# Reading a binder for MopA, one swap at a time

Our target is the molybdenum-pterin-binding protein MopA, from Burkholderiales genera incertae sedis.

The target's sequence: MNVPGASTPQPKVRLEIKQGTAIGPGKAKLLEALARTGSISAAARDMDMSYRRAWLLASSLNRAFKGPLVEASKGGSGGGGALLTPLGYEVLRRYRRLEQKAMRAIEADMRAFNALLREAGETPDEPLGAAELAPDPERIG

The starting binder's sequence: SISLEELKKLSDEEAVKAGLEKIKELLEELKKAKEGSDEYKEIESKLLDFMEEAPKRGKKAKPEKGEEVLEANPDFVFALFMRIMYS

Predicted structure:
Amino acid sequence: MNVPGASTPQPKVRLEIKQGTAIGPGKAKLLEALARTGSISAAARDMDMSYRRAWLLASSLNRAFKGPLVEASKGGSGGGGALLTPLGYEVLRRYRRLEQKAMRAIEADMRAFNALLREAGETPDEPLGAAELAPDPERIG
Amino acid sequence: SISLEELKKLSDEEAVKAGLEKIKELLEELKKAKEGSDEYKEIESKLLDFMEEAPKRGKKAKPEKGEEVLEANPDFVFALFMRIMYS
């Protein structure tokens, strides 16, 4: 049985950077998960993704900027930790600020778009009645 | 150097040792390969295949001493990767 809300699409903003490399919500969430959990394995579990995918995302981020965003540490309950570098924290901070500014700029349009989406927990079992959709030629302003 | 198919035919204890050796070889190959190239991606894919298999074999070989194969643990491999790439 599907969890209500899990199927509700929400638009996301993705920043494209040089040579097709991108930082977007997924890579930013990985950096946040790494900062919280202290290892790639734990971050992957927290995000419900495979270790392979988490490795590839971290590797991509470490190639995309002037230095690594993720570095090894000795910490972690299972051994073999991973932490954000100072550059990693700066990239994350600047990405979230850019995201916030972009979302603020399109807020009204996003609100109008979201009004077309099905609400979490809604079922489409009963279509809207014809009267609710029909034009009202007698409407008086 | 061993293929993943050959590794799967080894005993659990032998597979862990061979797997770790192969992981170290692949990491050195990654250091020499041009980042972003098809060659780099192929080596990285092989590395991840061994990183998925070797820990499973270590747990089967010595369940009570599984931590003795921590070096095949993916998080430790990431630590080794970073050391090789930035040394």
């Amino acid at each position: 049985m599907n969890v209500p809300g899990a199927s509700t699409p929400q638009p996301k903003v993705r920043l494209e950077i040089k040579q097709g490399t991108a930082i977007g919500p997924g890579k930013a969430k990985l950096l946040e998960a790494l900062a919280r959990t202290g290892s790639i394995s734990a971050a992957a579990r927290d995000m419900d993704m495979s270790y392979r995918r988490a490795w590839l995302l971290a590797s991509s981020l470490n190639r995309a900027f002037k230095g690594p965003l993720v570095e090894a540490s000795k910490g972690g309950s299972g051994g073999g930790g991973a932490l954000l570098t100072p550059l990693g924290y700066e990239v994350l901070r600047r990405y979230r600020r850019l995201e916030q500014k972009a979302m603020r700029a399109i807020e009204a349009d996003m609100r109008a778009f979201n009004a077309l989406l099905r609400e979490a927990g809604e079922t489409p079992d009963e279509p809207l009645g014809a009267a609710e959709l029909a034009p009202d030629p007698e409407r008086i302003g | 150097s061993i293929s993943l198919e050959e590794l799967k035919k080894l005993s659990d204890e032998e597979a862990v040792k061979a797997g770790l050796e192969k992981i170290k070889e692949l990491l050195e190959e990654l250091k020499k390969a041009k980042e972003g190239s098809d060659e780099y991606k192929e080596i990285e894919s092989k590395l991840l295949d061994f990183m998925e298999e070797a820990p499973k074999r270590g747990k089967k070989a010595k369940p009570e001493k599984g931590e003795e194969v921590l070096e095949a643990n993916p998080d430790f491999v990431f630590a080794l990767f970073m050391r090789i790439m930035y040394s």

Every structure and every outcome here is computed by a model that predicts and scores complexes; nothing is measured at the bench.

## 1. L48V

The first swap is L48V, in the binder's helix 3. Under L48V, interaction with the target is predicted to be strongly disfavoured, so the template stays as it is.

In the template, Leu48 packs against the target's Arg52, Trp55 and Leu56. Val48 still reaches all three. Around it, though, the network shifts. The binder's Glu44 loses its hydrogen bond to Trp55 and picks up a salt bridge with Arg63, while the binder's Glu52 loses its salt bridge with Arg52. Binder Ser45 gains hydrogen bonds to Arg52, and Asp75 no longer packs on Ser41. Valine is smaller than leucine, so it probably fills this greasy contact less well.

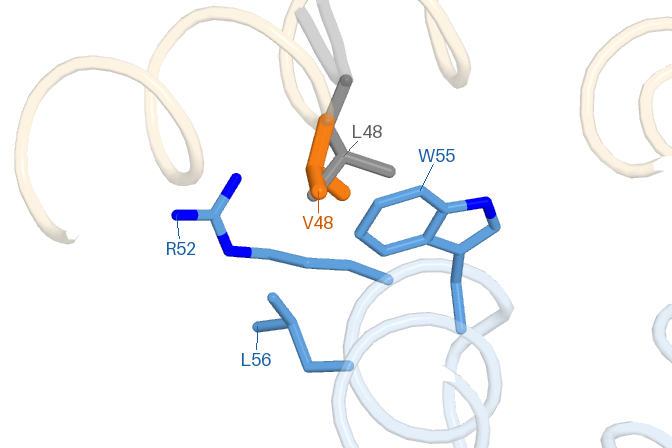
Close-up of L48V with the target's Arg52, Trp55 and Leu56; the old side chain is gray, the new one orange and the target's residues blue. In every panel, a dashed line is a polar contact in that particular model; the discussion ignores those that don't recur across predictions.

## 2. E44R and F81E

Two swaps arrive together: E44R in helix 3 and F81E in helix 4. The double variant is predicted to show much weaker binding than the template, which is kept.

Before the change, Glu44 hydrogen-bonds to the target's Trp55 and Ser59 and packs on Trp55 and Leu56. Phe81 also packs on Trp55. For the variant, the model settles on no reliable placement, so there are no new contacts to read. One likely problem is that E44R puts a positive charge near the target's Arg63, while F81E puts a charge where an aromatic ring met Trp55. The pair cannot tell us which swap costs more.

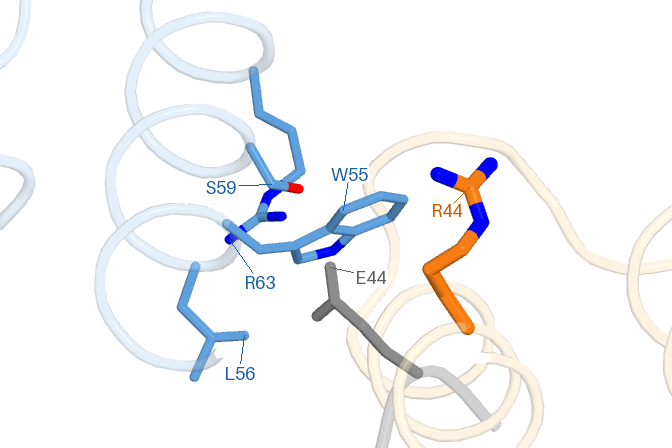
Close-up of E44R, laid onto the earlier design's pose, with the target's Trp55, Leu56, Ser59 and Arg63.

## 3. E44D and M51I

Position 44 returns, now as E44D, alongside M51I about two helix turns further on. Set against the template, this variant is predicted to be a much weaker binder of the target, and the template carries on unchanged.

Aspartate keeps glutamate's negative charge but is one carbon shorter. That may leave it short of Trp55 and Ser59, which Glu44 reaches. Met51, meanwhile, packs on the target's Tyr51 and Trp55 in the template, and isoleucine is a stiffer, differently shaped replacement. Again the model gives no dependable pose, so the reason stays a guess and the blame stays shared.

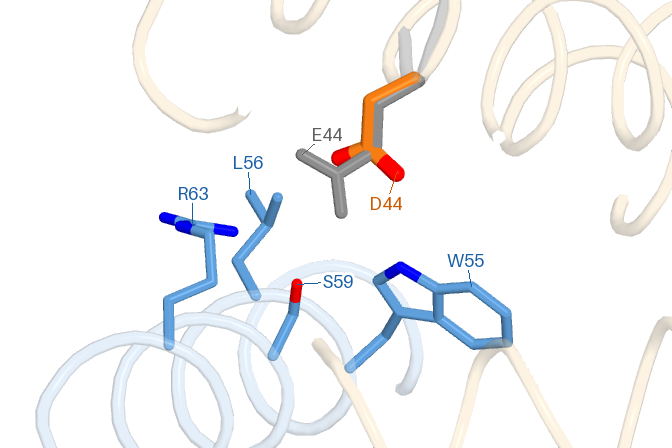
Close-up of E44D, laid onto the earlier design's pose, with the target's Trp55, Leu56, Ser59 and Arg63.

## 4. L47F and Y86M

This step pairs L47F in helix 3 with Y86M near the end of helix 4. The modeled complex suggests that the pair loosens binding to the target, by a plain margin, and the template stays.

The direct contacts survive: residue 47 still packs on the target's Trp55, and residue 86 still packs on Pro68. The losses are elsewhere. Glu44 drops its hydrogen bond to Ser59, Met51 leaves Trp55, and Asp75 stops packing on Ser41. New contacts from Phe78 to Ala58 and from Arg83 to Ala72 do not seem to make up for that. Perhaps the bulkier Phe47 disturbs its neighbours, but the two swaps are not separated.

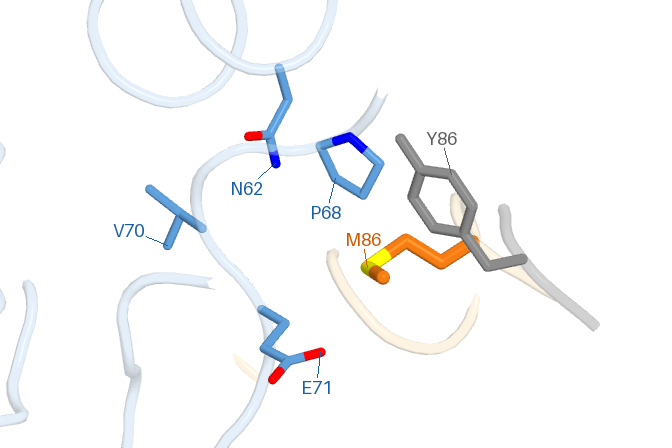
Close-up of Y86M with the target's Asn62, Pro68, Val70 and Glu71.

## 5. N73T and F78L

Both swaps here sit in helix 4: N73T near its start and F78L further along. Adding them to the binder should, by prediction, make binding much weaker. The template is retained.

Asn73 only grazes the target's Gly78, and Thr73 holds no lasting contact. Phe78 has far more to lose. Its ring packs on Ile40, Trp55, Val70 and Ala82, whereas Leu78 keeps only Ile40. Glu44 also loses its hydrogen bonds to Trp55 and Ser59, and Asp75 loses one to the backbone of Ser41. The smaller, non-aromatic leucine probably leaves this pocket underfilled, though N73T is along for the ride.

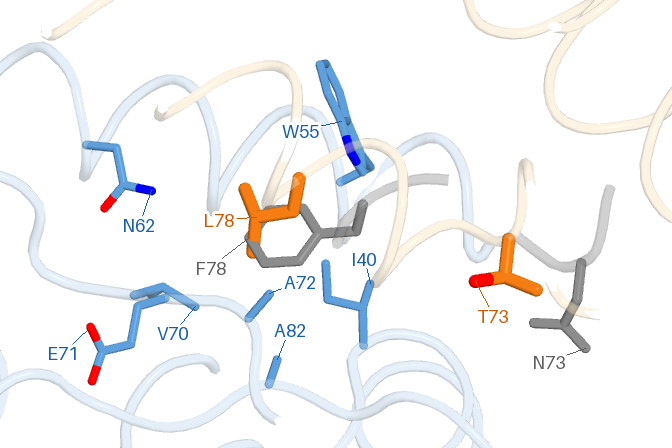
Close-up of F78L and N73T with target residues including Ile40, Trp55, Val70 and Ala82.

## 6. L48I

Back to position 48, this time with isoleucine. Think of L48I as a predicted downgrade to binding, plain but less severe than L48V. The template does not change.

Ile48 still packs on the target's Arg52 and Leu56 but loses Trp55, and Glu52 again loses its salt bridge with Arg52. Phe78 gains Ala58 and Ala79 gains Gly80, without rescuing the prediction. Isoleucine has as many carbons as leucine, so size alone is unlikely to be the issue; the different branching of the side chain is a likelier one.

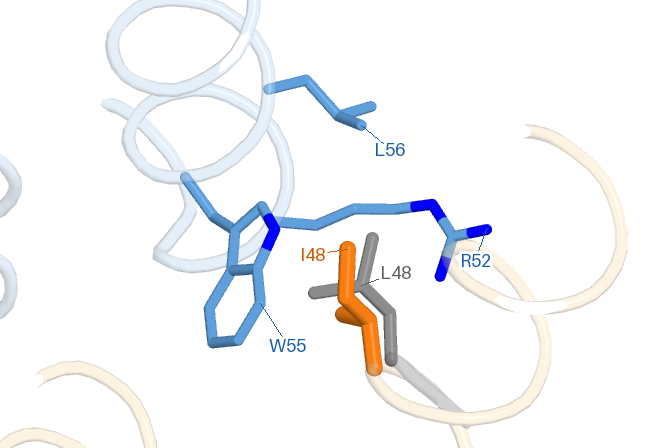
Close-up of L48I with the target's Arg52, Trp55 and Leu56.

## 7. P55A

P55A falls in helix 3, at a position with no steady contact to the target. Under P55A, interaction with the target is predicted to be favoured, so Ala55 joins the template.

Ala55 does not touch the target either, so any benefit must be indirect. Leu48 now also packs on Tyr51, Phe78 on Ala58, and Ala79 on Gly80. In exchange, Met51 leaves Trp55 and Asp75 leaves Ser41. Proline fits poorly inside helices and alanine fits well, so a better-behaved helix 3 is a reasonable inference.

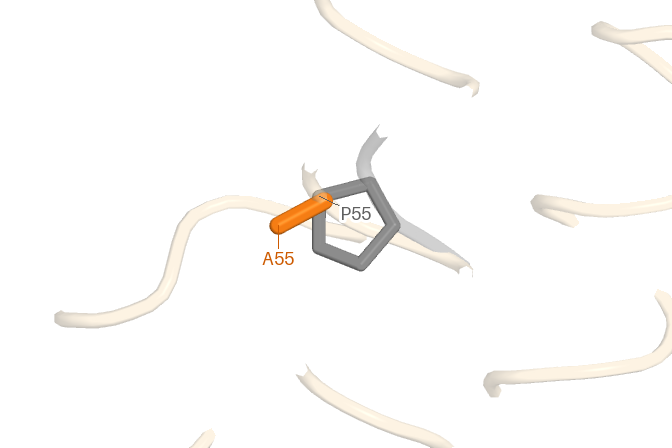
Close-up of P55A, where no target residue is close enough to be drawn.

## 8. L48Q

With Ala55 in place, position 48 changes again, to glutamine. The L48Q variant is predicted to show much weaker binding than the template, so Leu48 remains.

Leu48 now packs on the target's Tyr51, Arg52, Trp55 and Leu56. Gln48 keeps only Arg52. Met51 regains Trp55, which is not enough to offset the predicted loss. Glutamine is close to leucine in size but polar, and a polar group is probably a poor match for this largely greasy surface.

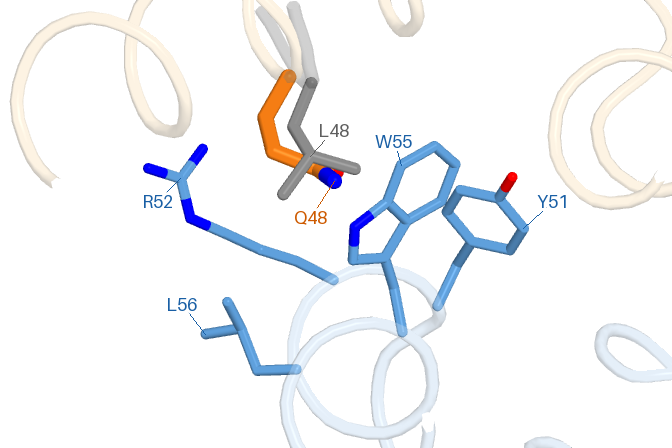
Close-up of L48Q with the target's Tyr51, Arg52, Trp55 and Leu56.

## 9. M82L

M82L lies in helix 4, facing a strand of the target. Set against the template, the M82L variant is predicted to be a stronger binder of the target. Leu82 is carried forward with Ala55.

Met82 packs on the target's Val70, Glu71 and Ala72, and Leu82 packs on the same three. The only other change the model shows is a loss: Phe81 no longer packs on Ser59. The contacts therefore do not explain the gain. What we can say is that one greasy side chain replaces another, and the strand appears to accept it.

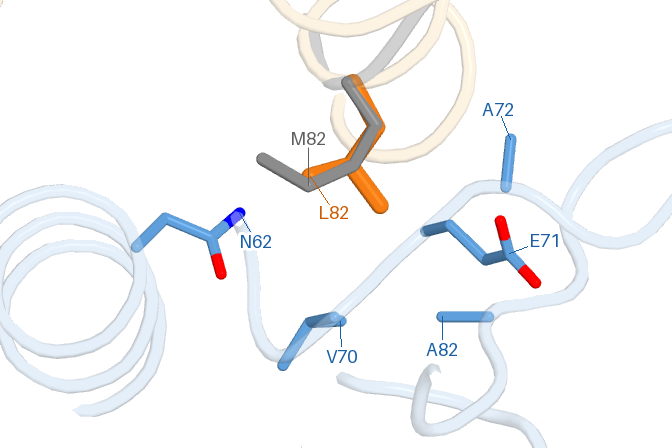
Close-up of M82L with target residues including Val70, Glu71 and Ala72.

## 10. D49R

D49R reverses a charge in helix 3. The modeled complex suggests that D49R, versus the template, loosens binding to the target, again by a plain margin. Asp49 stays.

Asp49 forms a salt bridge with the target's Arg52. Arg49 merely brushes that residue, and the binder's Glu52 loses its own salt bridge to it. Ser45 gains a hydrogen bond to Arg52, a modest consolation. Two positive side chains repel each other, which likely accounts for much of the drop.

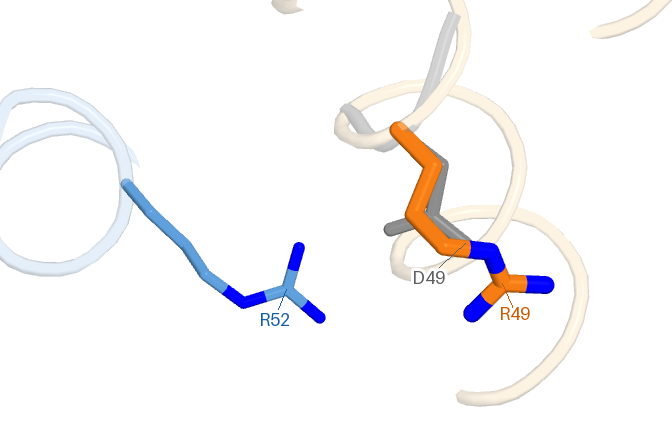
Close-up of D49R with the target's Arg52.

## 11. E28K and F81Y

This step joins E28K in helix 2 to F81Y in helix 4. Adding the two swaps should make binding no different, as far as the prediction can tell, and the template is left alone.

Residue 28 has no steady contact with the target before or after. Tyr81 keeps Phe81's packing on Trp55 and adds a hydrogen bond to Ser59. That extra bond brings no visible net gain, perhaps because burying a hydroxyl has its own cost.

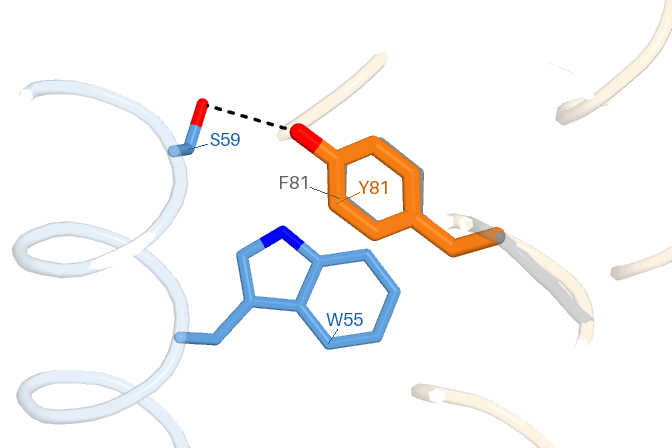
Close-up of F81Y with the target's Trp55 and Ser59.

## 12. E44F

Now position 44 changes alone, to phenylalanine. Think of E44F as a large predicted downgrade to binding; Glu44 stays in the template.

Glu44 offers hydrogen bonds to the target's Trp55 and Ser59 as well as packing on Trp55 and Leu56. Phenylalanine could in principle pack, but its side chain can make neither hydrogen bond, and it carries no charge to suit nearby Arg63. The model finds no trustworthy pose, so that explanation is an inference from what is removed.

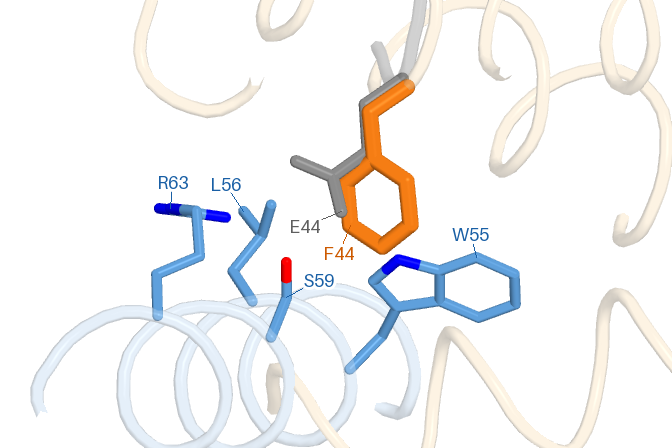
Close-up of E44F, laid onto the earlier design's pose, with the target's Trp55, Leu56, Ser59 and Arg63.

## 13. P74Q and F76K

P74Q and F76K both sit near the start of helix 4. Under this pair, interaction with the target is predicted to be favoured, and both swaps enter the template.

Pro74 packs on the target's Tyr51, with a hydrogen bond from its own backbone to that residue. Gln74 keeps both and adds packing on Ser41. Residue 76 only skims the glycine loop, as phenylalanine or as lysine. Nearby, the binder's Glu71 gains packing on Ser41 and a salt bridge with Arg45. Those added contacts may help, but which swap deserves the credit is unresolved.

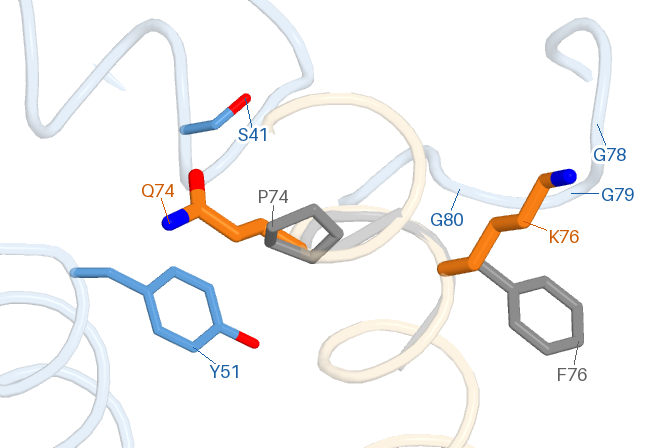
Close-up of P74Q and F76K with the target's Ser41, Tyr51, Gly78, Gly79 and Gly80.

## 14. L47F and D75L

L47F reappears, now beside D75L in helix 4. The double variant is predicted to show much weaker binding than the template, which remains in force.

In the template, Asp75 hydrogen-bonds to the target's Ser39 and Ser41, including Ser41's backbone, and packs on Ser39 and Gly80. Leucine's side chain can form no hydrogen bonds, so losing that set is a probable cost. Leu47's packing on Trp55 is also at stake. No reliable pose emerges, and the two effects stay tangled.

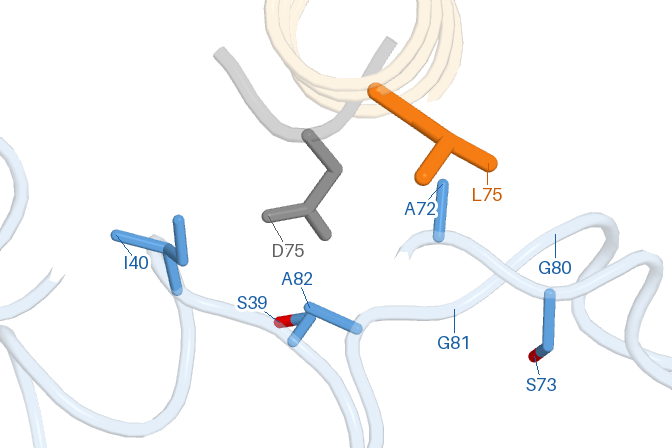
Close-up of D75L with target residues including Ser39, Ser73, Gly80 and Gly81.

## 15. L27I and E35P

L27I is in helix 2, and E35P is in the loop before helix 3. Set against the template, this variant is predicted to be an equivalent binder of the target, so neither swap is carried forward.

Leu27 only skims Trp55, and Ile27 loses even that. Glu35 packs on the target's Arg63, while Pro35 hardly reaches it. Tyr40 of the binder moves in to pack on Arg63 instead, which may compensate. This edge looks forgiving, at least for these two swaps together.

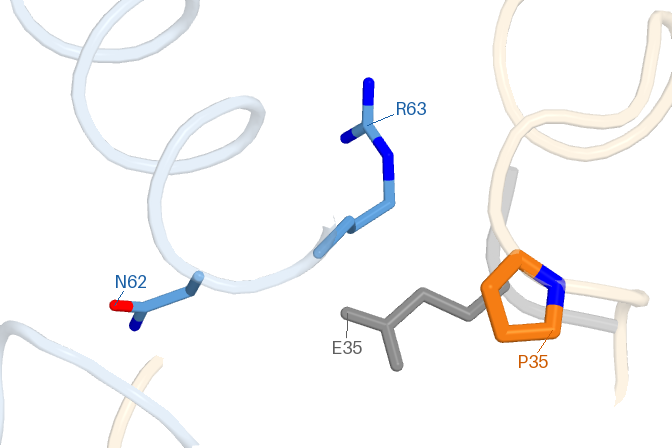
Close-up of E35P with the target's Asn62 and Arg63.

## 16. V77L and A79V

V77L and A79V each enlarge a small side chain in helix 4. The modeled complex suggests that the pair, versus the template, loosens binding to the target by a plain margin. Val77 and Ala79 are kept.

Val77 packs on Trp55, but Leu77 just grazes Tyr51. Ala79 packs on Gly80, and Val79 shifts to Gly81. Leu48 and Met51 both lose Tyr51, and Glu44 trades its hydrogen bond to Trp55 for a salt bridge with Arg63. Extra bulk may be pushing the helix out of its best fit, though new contacts to Arg63 and Ser41 appear too.

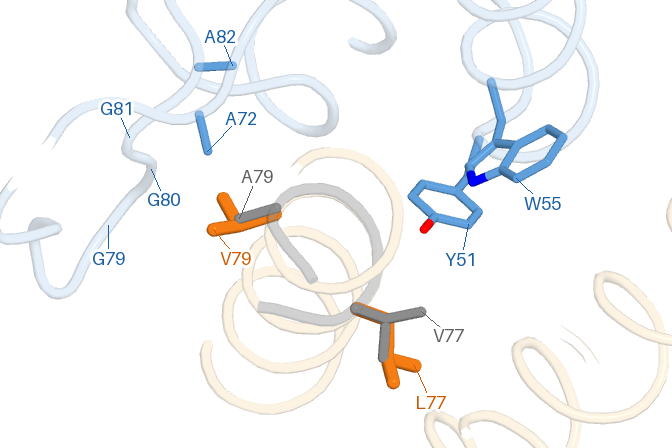
Close-up of A79V and V77L with target residues including Tyr51, Trp55, Gly80 and Gly81.

## The finished design

The overall best is the template that came out of step 13, carrying P55A, M82L, P74Q and F76K. It is predicted to bind far better than the starting design.

The final binder's sequence: SISLEELKKLSDEEAVKAGLEKIKELLEELKKAKEGSDEYKEIESKLLDFMEEAAKRGKKAKPEKGEEVLEANQDKVFALFLRIMYS

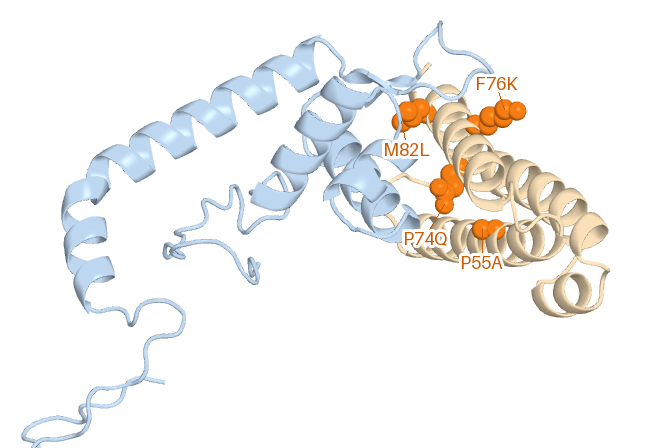
The whole final complex, with the target in pale blue, the binder in pale orange, and the side chains that differ from the start as orange spheres.

## What this target wants from a binder

The predictions favor a two-helix grip centred on the target's Trp55. From helix 3, keep Leu48: valine, isoleucine and glutamine each lose ground when tried alone. Keep Glu44 too. Phenylalanine fails there alone in the predictions, and arginine and aspartate fail in company. Beside them, a negative charge at 49 suits Arg52, and a positive one does not.

From helix 4, a large aromatic at 78 appears to suit the pocket between Ile40, Trp55, Val70 and Ala82, though its replacement was tested only with N73T. Position 81 seems to accept phenylalanine or tyrosine. Leucine at 82 is favored against the strand. Asp75 looks valuable for its hydrogen bonds to Ser39 and Ser41, and small residues at 77 and 79 look safer, but both lessons come from paired swaps. So does the case for Gln74 and Lys76.

Off the interface, P55A is a reminder to look after the helix itself. What to avoid, then, is a reversed charge facing Arg52, polarity at 48, and the loss of Glu44. Be wary, too, of phenylalanine at 47, which appears only in pairs that are predicted to fare worse.